The binder, a nanobody, covers a patch where a helix lies beside a stretch of beta strand and its neighbouring loops. The target is an Hfq-related domain-containing protein from Acidobacteriota, and its sequence here may be just one domain.

Target sequence: MGMGKRAAPPEQTNAENFYYQKQMQSRTPMVIVLRDGEEVHGIIEWYDKQCIKVNRENGEANLMIYKPAIKYMYKEGEGS

Starting nanobody: QVQLQESGGGLVQAGGSLRLSCAASGTTLSDKAMGWYRQAPGKERELVASISSFGLTDYADSVKGRFTISRDNAKNTVYLQMNSLKPEDTAVYYCAVGNVYYARYEDGYDYWGQGTQVTVSS

Backbone model:
Amino acid sequence: MGMGKRAAPPEQTNAENFYYQKQMQSRTPMVIVLRDGEEVHGIIEWYDKQCIKVNRENGEANLMIYKPAIKYMYKEGEGS
Amino acid sequence: QVQLQESGGGLVQAGGSLRLSCAASGTTLSDKAMGWYRQAPGKERELVASISSFGLTDYADSVKGRFTISRDNAKNTVYLQMNSLKPEDTAVYYCAVGNVYYARYEDGYDYWGQGTQVTVSS
């Protein structure tokens, strides 16, 4: 909403990138909640501008998730 | 076509130093993750050091404090400074680049160099 409306703030803040890098460096197990309510449990393998790649446990397929599909995420155990 | 060219390997005595370079062509490295992997005969390839597009570095425990990864975007080059070398550092060293901002696993790297031999004699 409001993309390109007036003088924009600085183009990037690094908070999202710092969050991903912090969790990835420690290989933190994450819960990623998709907009349709599906929960994805795993460790973020890599990310770029549009996607995160999540390695899942227990033989489940690894997922490349497009960021717009994500509602929110948190560290495993924090939402229990 | 993306190409990665490693240089700087060779034979060195234990306790010595080498600096590896990896020059990239066909792409720019500034928004990409980069890493150095190594493989000794009969062993699996293992991460030595990586650097994210934002400068975050990771090191294998066996090389922490001795090796330093760095990047020079103006030269489109990534470096590995290897100090206090040990015979167990003997391996072929590979430069790797991923089309991602940060990768914690080998599968995040898309382009690989041909490798440069590092041999550390006792």

Residues are numbered sequentially along each chain, without an antibody numbering scheme. The binder's CDR2 loop meets the target's helix at N17, Q21 and Q25, while CDR3 pairs backbone to backbone with the target's E45 and Y47.

Every structure, and every verdict on binding, is computed rather than measured. Each candidate adds mutations to the best design so far, and they are carried forward only if predicted binding improves.

## Candidate 1

The binder's D58 hydrogen-bonds to the target's Q25. Its R104 lies against the target's M24 and Q25, bonding to their backbone, close to the like-charged R27. Would the binder bind better or worse after D58->S/R104->Y?

Far worse, by prediction. Y104 hydrogen-bonds to the target's R27 but gives up M24 and Q25, while S58 only grazes Q25 and the binder's L56 slips off it. Loosening the hold on the helix probably outweighs relieving the charge repulsion.

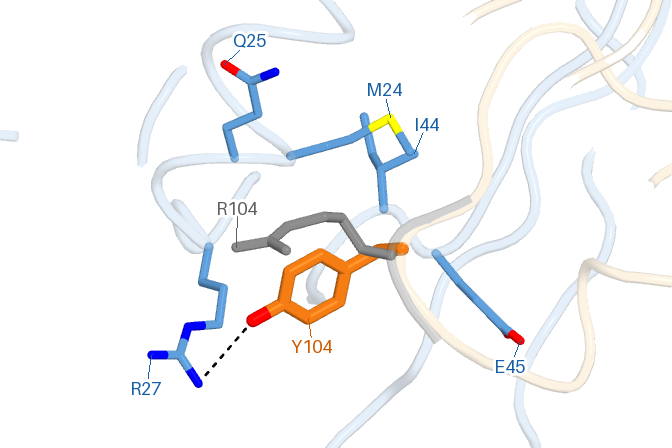
R104->Y near target residues M24, Q25, R27, I44 and E45, with the old side chain gray, the new one orange and the target's residues blue. In every panel, a dashed line is a polar contact in that particular model; a bond that most other predictions lack is treated as absent in the text.

## Candidate 2

The binder's Y105 rests against the target's E45, and D58 has its bond to the target's Q25. Which binds more tightly, the D58->F/Y105->E variant or the best design so far?

The best design so far, in the prediction. F58 touches Q25 without a hydrogen bond, and the binder's R104 loses its hold on the target's Q25 and its bond to R27. E105 sets one acid against another, a plausible further cost.

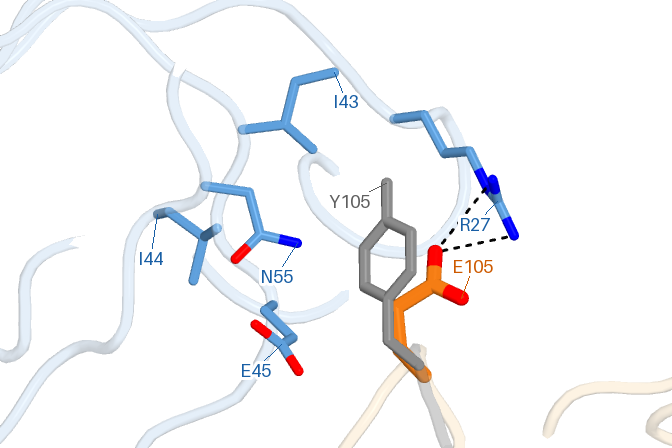
Y105->E near target residues R27, I43, I44, E45 and N55.

## Candidate 3

The binder's F54 covers the target's N17 and Q21, and L56 covers Q21 and Q25. Is F54->T/L56->S a gain, a loss or a wash?

A large predicted loss. No dependable complex emerges, so there are no new contacts to read. Small polar side chains presumably leave too little surface to bury against the helix.

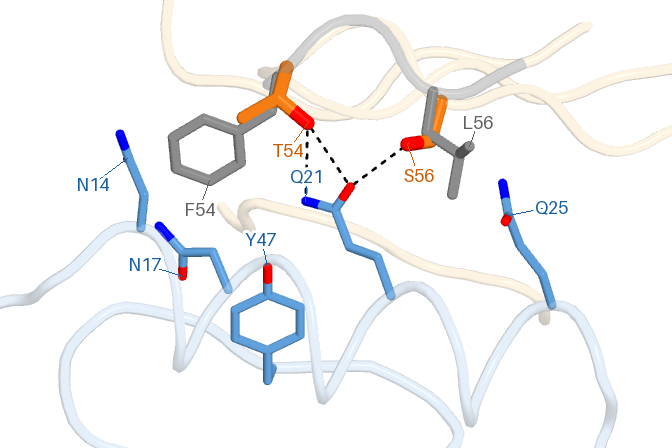
F54->T/L56->S near target residues N14, N17, Q21, Q25 and Y47.

## Candidate 4

The binder's Y102 nestles among the target's Q21, M24 and Y47 and pairs with the backbone of Y47, while D58 bonds to Q25. What is the likely effect of D58->Y/Y102->V?

Likely a heavy loss, with the binder's placement left uncertain. Valine may be too short to bridge helix and strand as tyrosine does, though Y58 could share the blame.

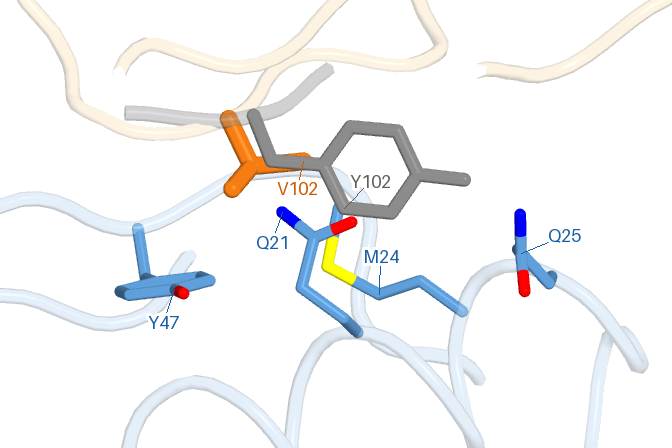
Y102->V near target residues Q21, M24, Q25 and Y47.

## Candidate 5

Consider L56->K/Y102->F, which alters the binder's leucine on the target's Q21 and Q25 and its tyrosine between helix and strand. Does it raise, lower or preserve binding?

It is predicted to lower binding sharply, and no reliable arrangement is found. Phenylalanine lacks only the hydroxyl, so either that group matters, or lysine is unwelcome against the helix, or both.

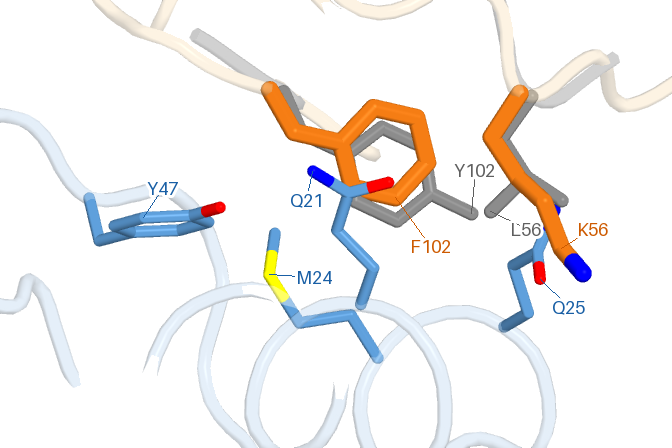
L56->K/Y102->F near target residues Q21, M24, Q25 and Y47.

## Candidate 6

The binder's L56 and R104 both lean on the target's helix, sharing Q25. Does the binder bind better with the conservative pair L56->I/R104->K?

No, the prediction is far worse. I56 keeps the leucine's contacts, and K104 keeps the charge near the target's R27 while losing hydrogen bonds to R27 and the backbone of M24. Those lost bonds may contribute, but the contacts hardly explain so large a drop.

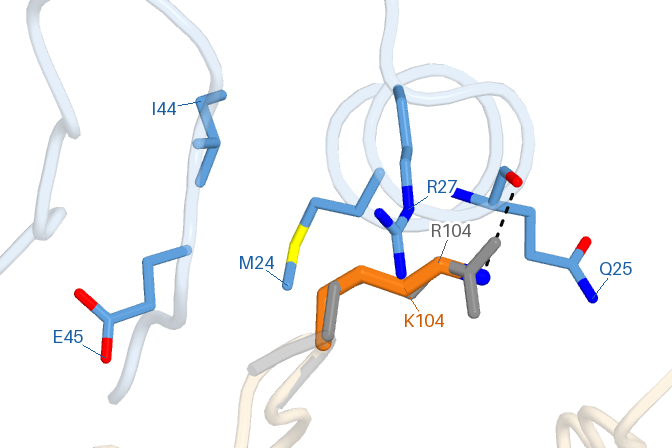
R104->K near target residues M24, Q25, R27, I44 and E45.

## Candidate 7

The binder's S52 just brushes the target's Q21, and A103 lightly meets the target's M24, E45 and W46. Would binding be better or worse after S52->Y/A103->I?

Much worse, the modelling suggests, with no settled binding position. Both mutations add bulk, and a light contact need not mean there is room to spare.

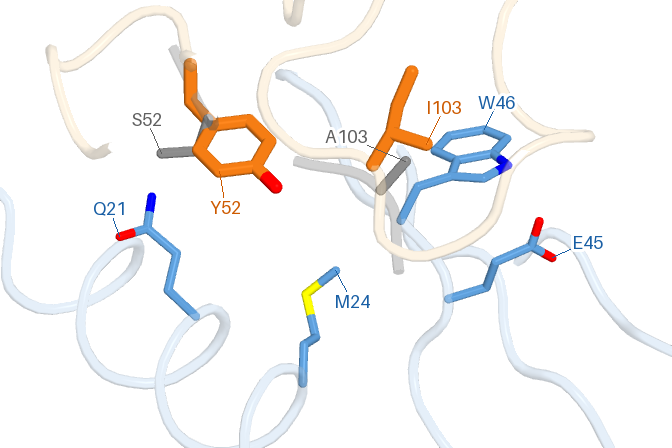
S52->Y/A103->I near target residues Q21, M24, E45 and W46.

## Candidate 8

The binder's A103 skims the target's M24, E45 and W46, and Y105 lies on E45. Which binds more tightly, the A103->S/Y105->T variant or the best design so far?

The variant, by prediction, so it becomes the best design so far. T105 hydrogen-bonds to E45, while S103 remains a light contact. The binder's R104 trades its bonds to the helix backbone for bonds to the target's N55 and the backbone of I44. A short hydroxyl side chain plausibly suits the acidic E45, although neither mutation is tested alone.

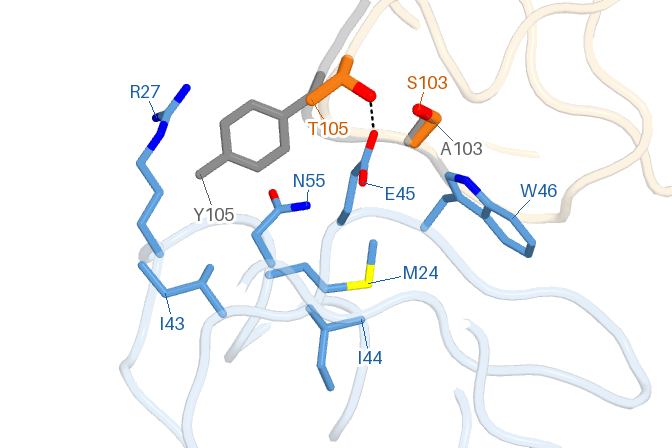
A103->S/Y105->T near target residues M24, R27, I43, I44, E45, W46 and N55.

## Candidate 9

The binder's Y102 sits among the target's Q21, M24 and Y47, and S103 grazes E45 and W46. Is Y102->F/S103->F a gain, a loss or a wash?

A steep predicted loss, without a trustworthy complex. A ring at 103 may crowd the paired backbones, and the missing hydroxyl at 102 is again a suspect.

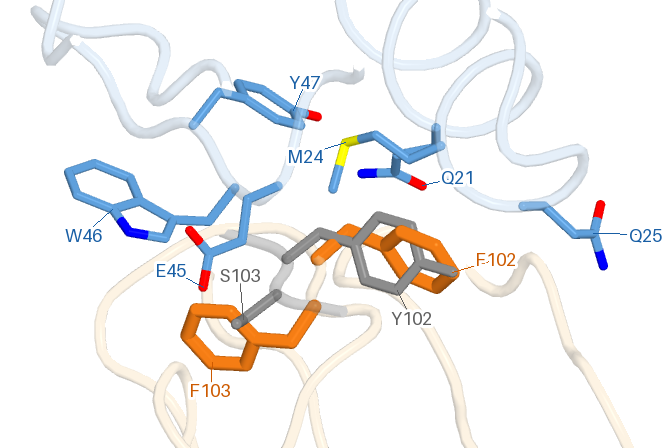
Y102->F/S103->F near target residues Q21, M24, Q25, E45, W46 and Y47.

## Candidate 10

The binder's R104 now touches the target's M24 and bonds to I44, E45 and N55, while S103 sits lightly by E45 and W46. What is the likely effect of S103->H/R104->S?

Likely a large loss, and the binder cannot be placed with confidence. Histidine may be too big for 103, while serine cannot match the arginine's reach.

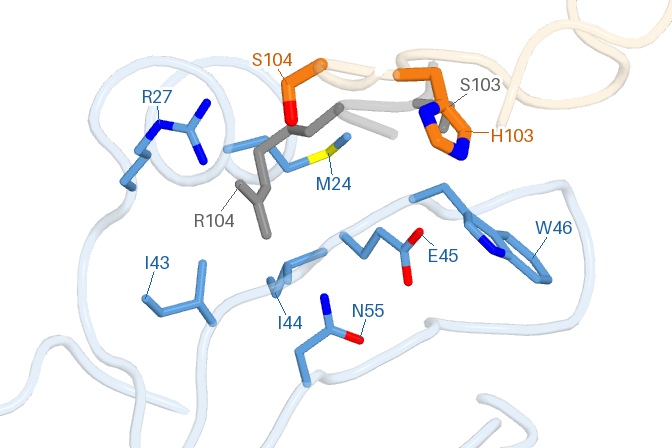
S103->H/R104->S near target residues M24, R27, I43, I44, E45, W46 and N55.

## Candidate 11

The binder's Y101 pairs with the backbone of the target's Y47 and lies along Y47, D48 and K49, while S103 skims E45 and W46. Does Y101->D/S103->H raise, lower or preserve binding?

It lowers predicted binding greatly, leaving no credible complex. Aspartate replaces a broad ring with a negative charge near the target's D48, and bulk at 103 may again interfere.

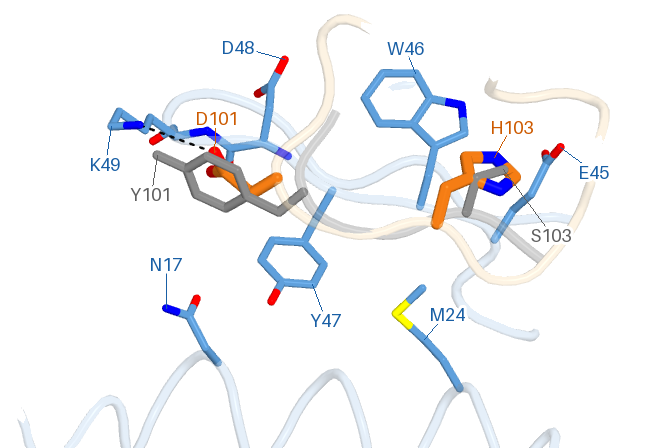
Y101->D/S103->H near target residues N17, M24, E45, W46, Y47, D48 and K49.

## Candidate 12

The binder's D58 touches and bonds to the target's Q25, and R104 reaches the target's M24, I44, E45 and N55. Does the binder bind better with D58->Y/R104->S?

No, it is predicted to be worse. Y58 touches Q25 without bonding, and S104 keeps M24 and E45 but loses I44 and N55, which probably costs it. Still, a complex forms with both mutations present, hinting that V102 and H103 were the greater troubles in candidates 4 and 10.

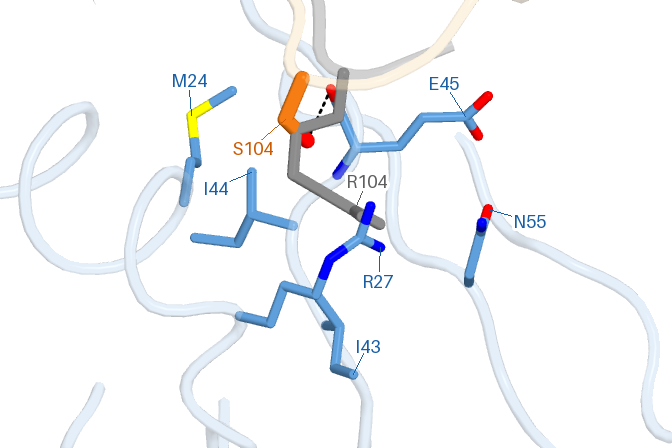
R104->S near target residues M24, R27, I43, I44, E45 and N55.

## Candidate 13

The binder's S52 brushes the target's Q21, and Y101 lines the target's Y47, D48 and K49. Would binding be better or worse after S52->T/Y101->L?

Worse, according to the prediction. L101 keeps the same neighbours and backbone pairing, but T52 makes no lasting contact and the binder's R104 loses its bond to the target's N55. Leucine may cover this surface less well than a flat ring.

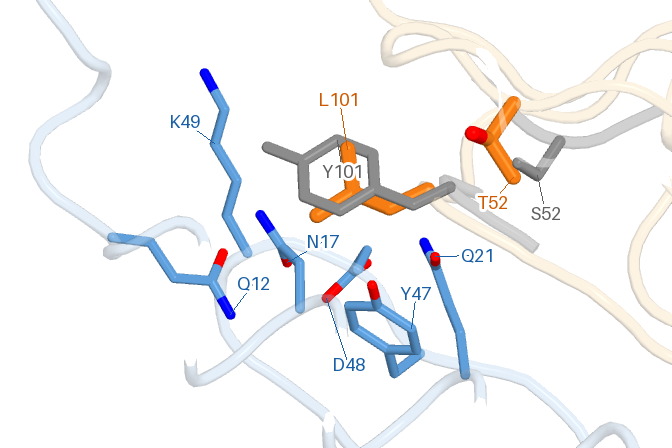
S52->T/Y101->L near target residues Q12, N17, Q21, Y47, D48 and K49.

## Candidate 14

The binder's V100 rests on the target's W46 and D48, and T105 bonds to the target's E45. Which binds more tightly, the V100->I/T105->S variant or the best design so far?

The best design so far is expected to. Both new residues keep their contacts, but the binder's R104 exchanges the target's I44 and N55 for the backbone of M24, and F54 leaves the target's Q21. The cost may lie in this resettling.

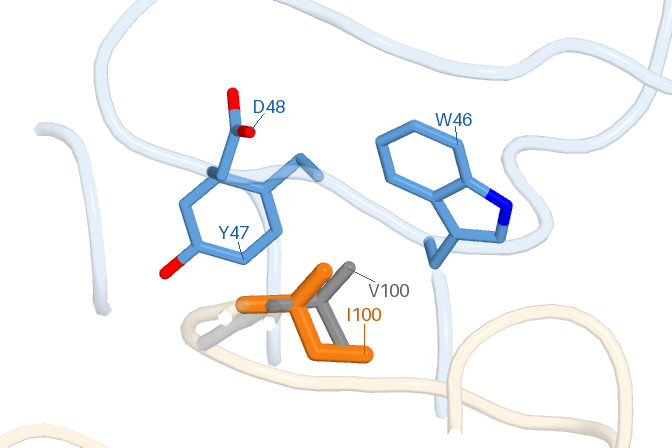
V100->I near target residues W46, Y47 and D48.

## Candidate 15

The binder's R104 bonds to the target's I44, E45 and N55 but sits near the positive R27, and G108 scarcely reaches the target's W46. Is R104->I/G108->A a gain, a loss or a wash?

A predicted gain, and both mutations are kept. I104 fits against the target's M24, R27 and E45 and retains the backbone pairing, while A108 settles onto W46. Nonpolar contact without charge repulsion may repay the lost hydrogen bonds. Tyrosine and serine also removed that charge, in losing candidates, so isoleucine's shape or the new alanine probably matters too.

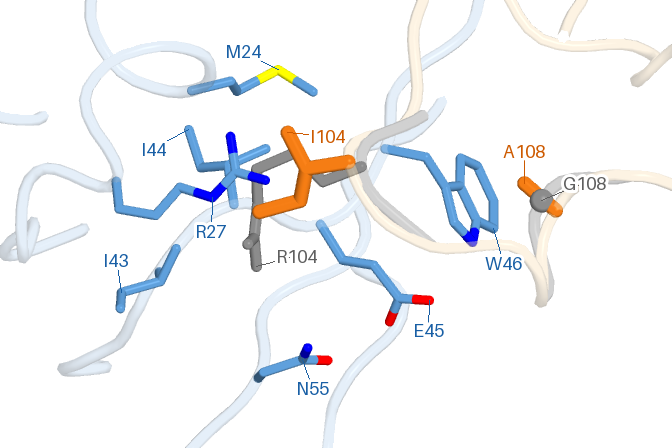
R104->I/G108->A near target residues M24, R27, I43, I44, E45, W46 and N55.

## Candidate 16

The binder's L56 lies on the target's Q21 and Q25, and Y101 along Y47, D48 and K49. What is the likely effect of L56->V/Y101->Q?

Likely a loss. Q101 adds hydrogen bonds to the target's Q12 and the backbone of K49. However, V56 shifts from Q25 toward the target's F18, and the binder's S52 and T57 lose their bonds to the helix. The new polar contacts apparently cannot offset the lost ring and the changes in CDR2.

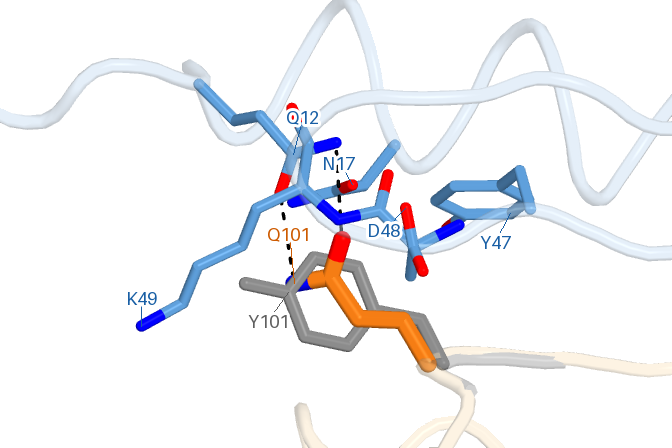
Y101->Q near target residues Q12, N17, Y47, D48 and K49.

## Candidate 17

The binder's N99 only grazes the target's D48, and D107 sits near the like-charged E45 of the target. Does N99->D/D107->E raise, lower or preserve binding?

It roughly preserves predicted binding, so the pair is not adopted. D99 stays peripheral and E107 still faces E45. The binder's Y101 picks up the target's Q12, to little apparent effect.

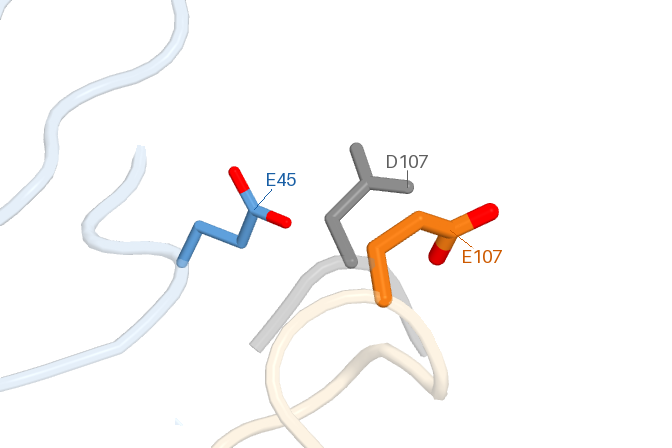
D107->E beside target residue E45.

## Candidate 18

The binder's S52 now hydrogen-bonds to the target's Q21, and D107 remains near the target's E45. Does the binder bind better with S52->P/D107->E?

Yes, by prediction, and both mutations carry forward. P52 rests against Q21, and the backbone of the binder's F54 and L56 now bonds to that glutamine. The L56 side chain moves to the target's F18, and the binder's T57 releases Q25. Since E107 also appears in the neutral candidate 17, proline is the likelier cause, perhaps by holding CDR2 in a useful shape.

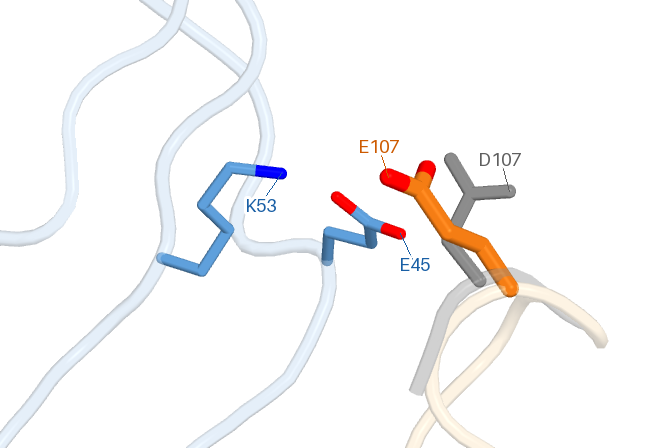
D107->E near target residues E45 and K53.

## Candidate 19

The binder's Y101 and Y102 both pair with the backbone of the target's Y47. Y101 also lines D48 and K49, while Y102 contacts the target's Q21, M24 and Y47 and hydrogen-bonds to Q25. Would binding be better or worse after Y101->P/Y102->D?

Far worse in the prediction, with no convincing complex. Proline has no backbone NH to donate, and aspartate cannot fill the space of a ring, so pairing and packing probably both suffer.

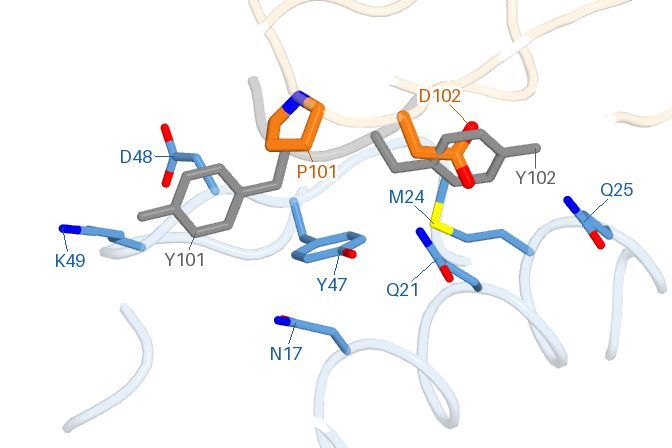
Y101->P/Y102->D near target residues N17, Q21, M24, Q25, Y47, D48 and K49.

## What the predictions favor

The best design overall is candidate 18, carrying S52->P/A103->S/R104->I/Y105->T/D107->E/G108->A. Its interface is modelled confidently, and it is predicted to bind far better than the start.

Final nanobody: QVQLQESGGGLVQAGGSLRLSCAASGTTLSDKAMGWYRQAPGKERELVASIPSFGLTDYADSVKGRFTISRDNAKNTVYLQMNSLKPEDTAVYYCAVGNVYYSITEEAYDYWGQGTQVTVSS

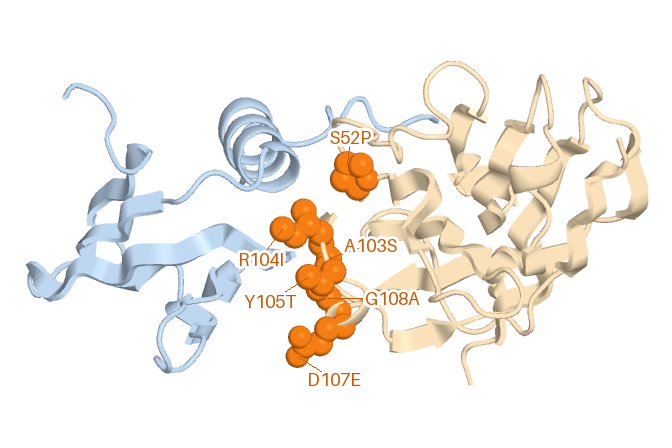
The whole final complex, with the target pale blue, the binder pale orange and the side chains that differ from the start shown as orange spheres.

Because the mutations come in pairs, preferences at single positions are inferences. The predictions favor a CDR3 whose backbone pairs with the target's Y47 through binder positions 101 and 102, and with E45 through 104. Tyrosine is preferred at both 101 and 102, and every candidate replacing Y102 loses a dependable complex. Around this core, the binder does best with a small residue at 103, isoleucine at 104 against the target's M24 and R27, threonine at 105 bonding to E45, and compact nonpolar residues at 100 and 108 on W46.

On the helix, the predictions favor proline at binder position 52, with F54 and L56 covering the target's F18 while their backbone bonds to Q21. No candidate replacing the binder's D58, beside the target's Q25, improves. The changes to avoid are bulk at 103, small polar residues at both 54 and 56, an acid at 105, and anything likely to disturb the backbone pairing or strip the rings from 101 and 102.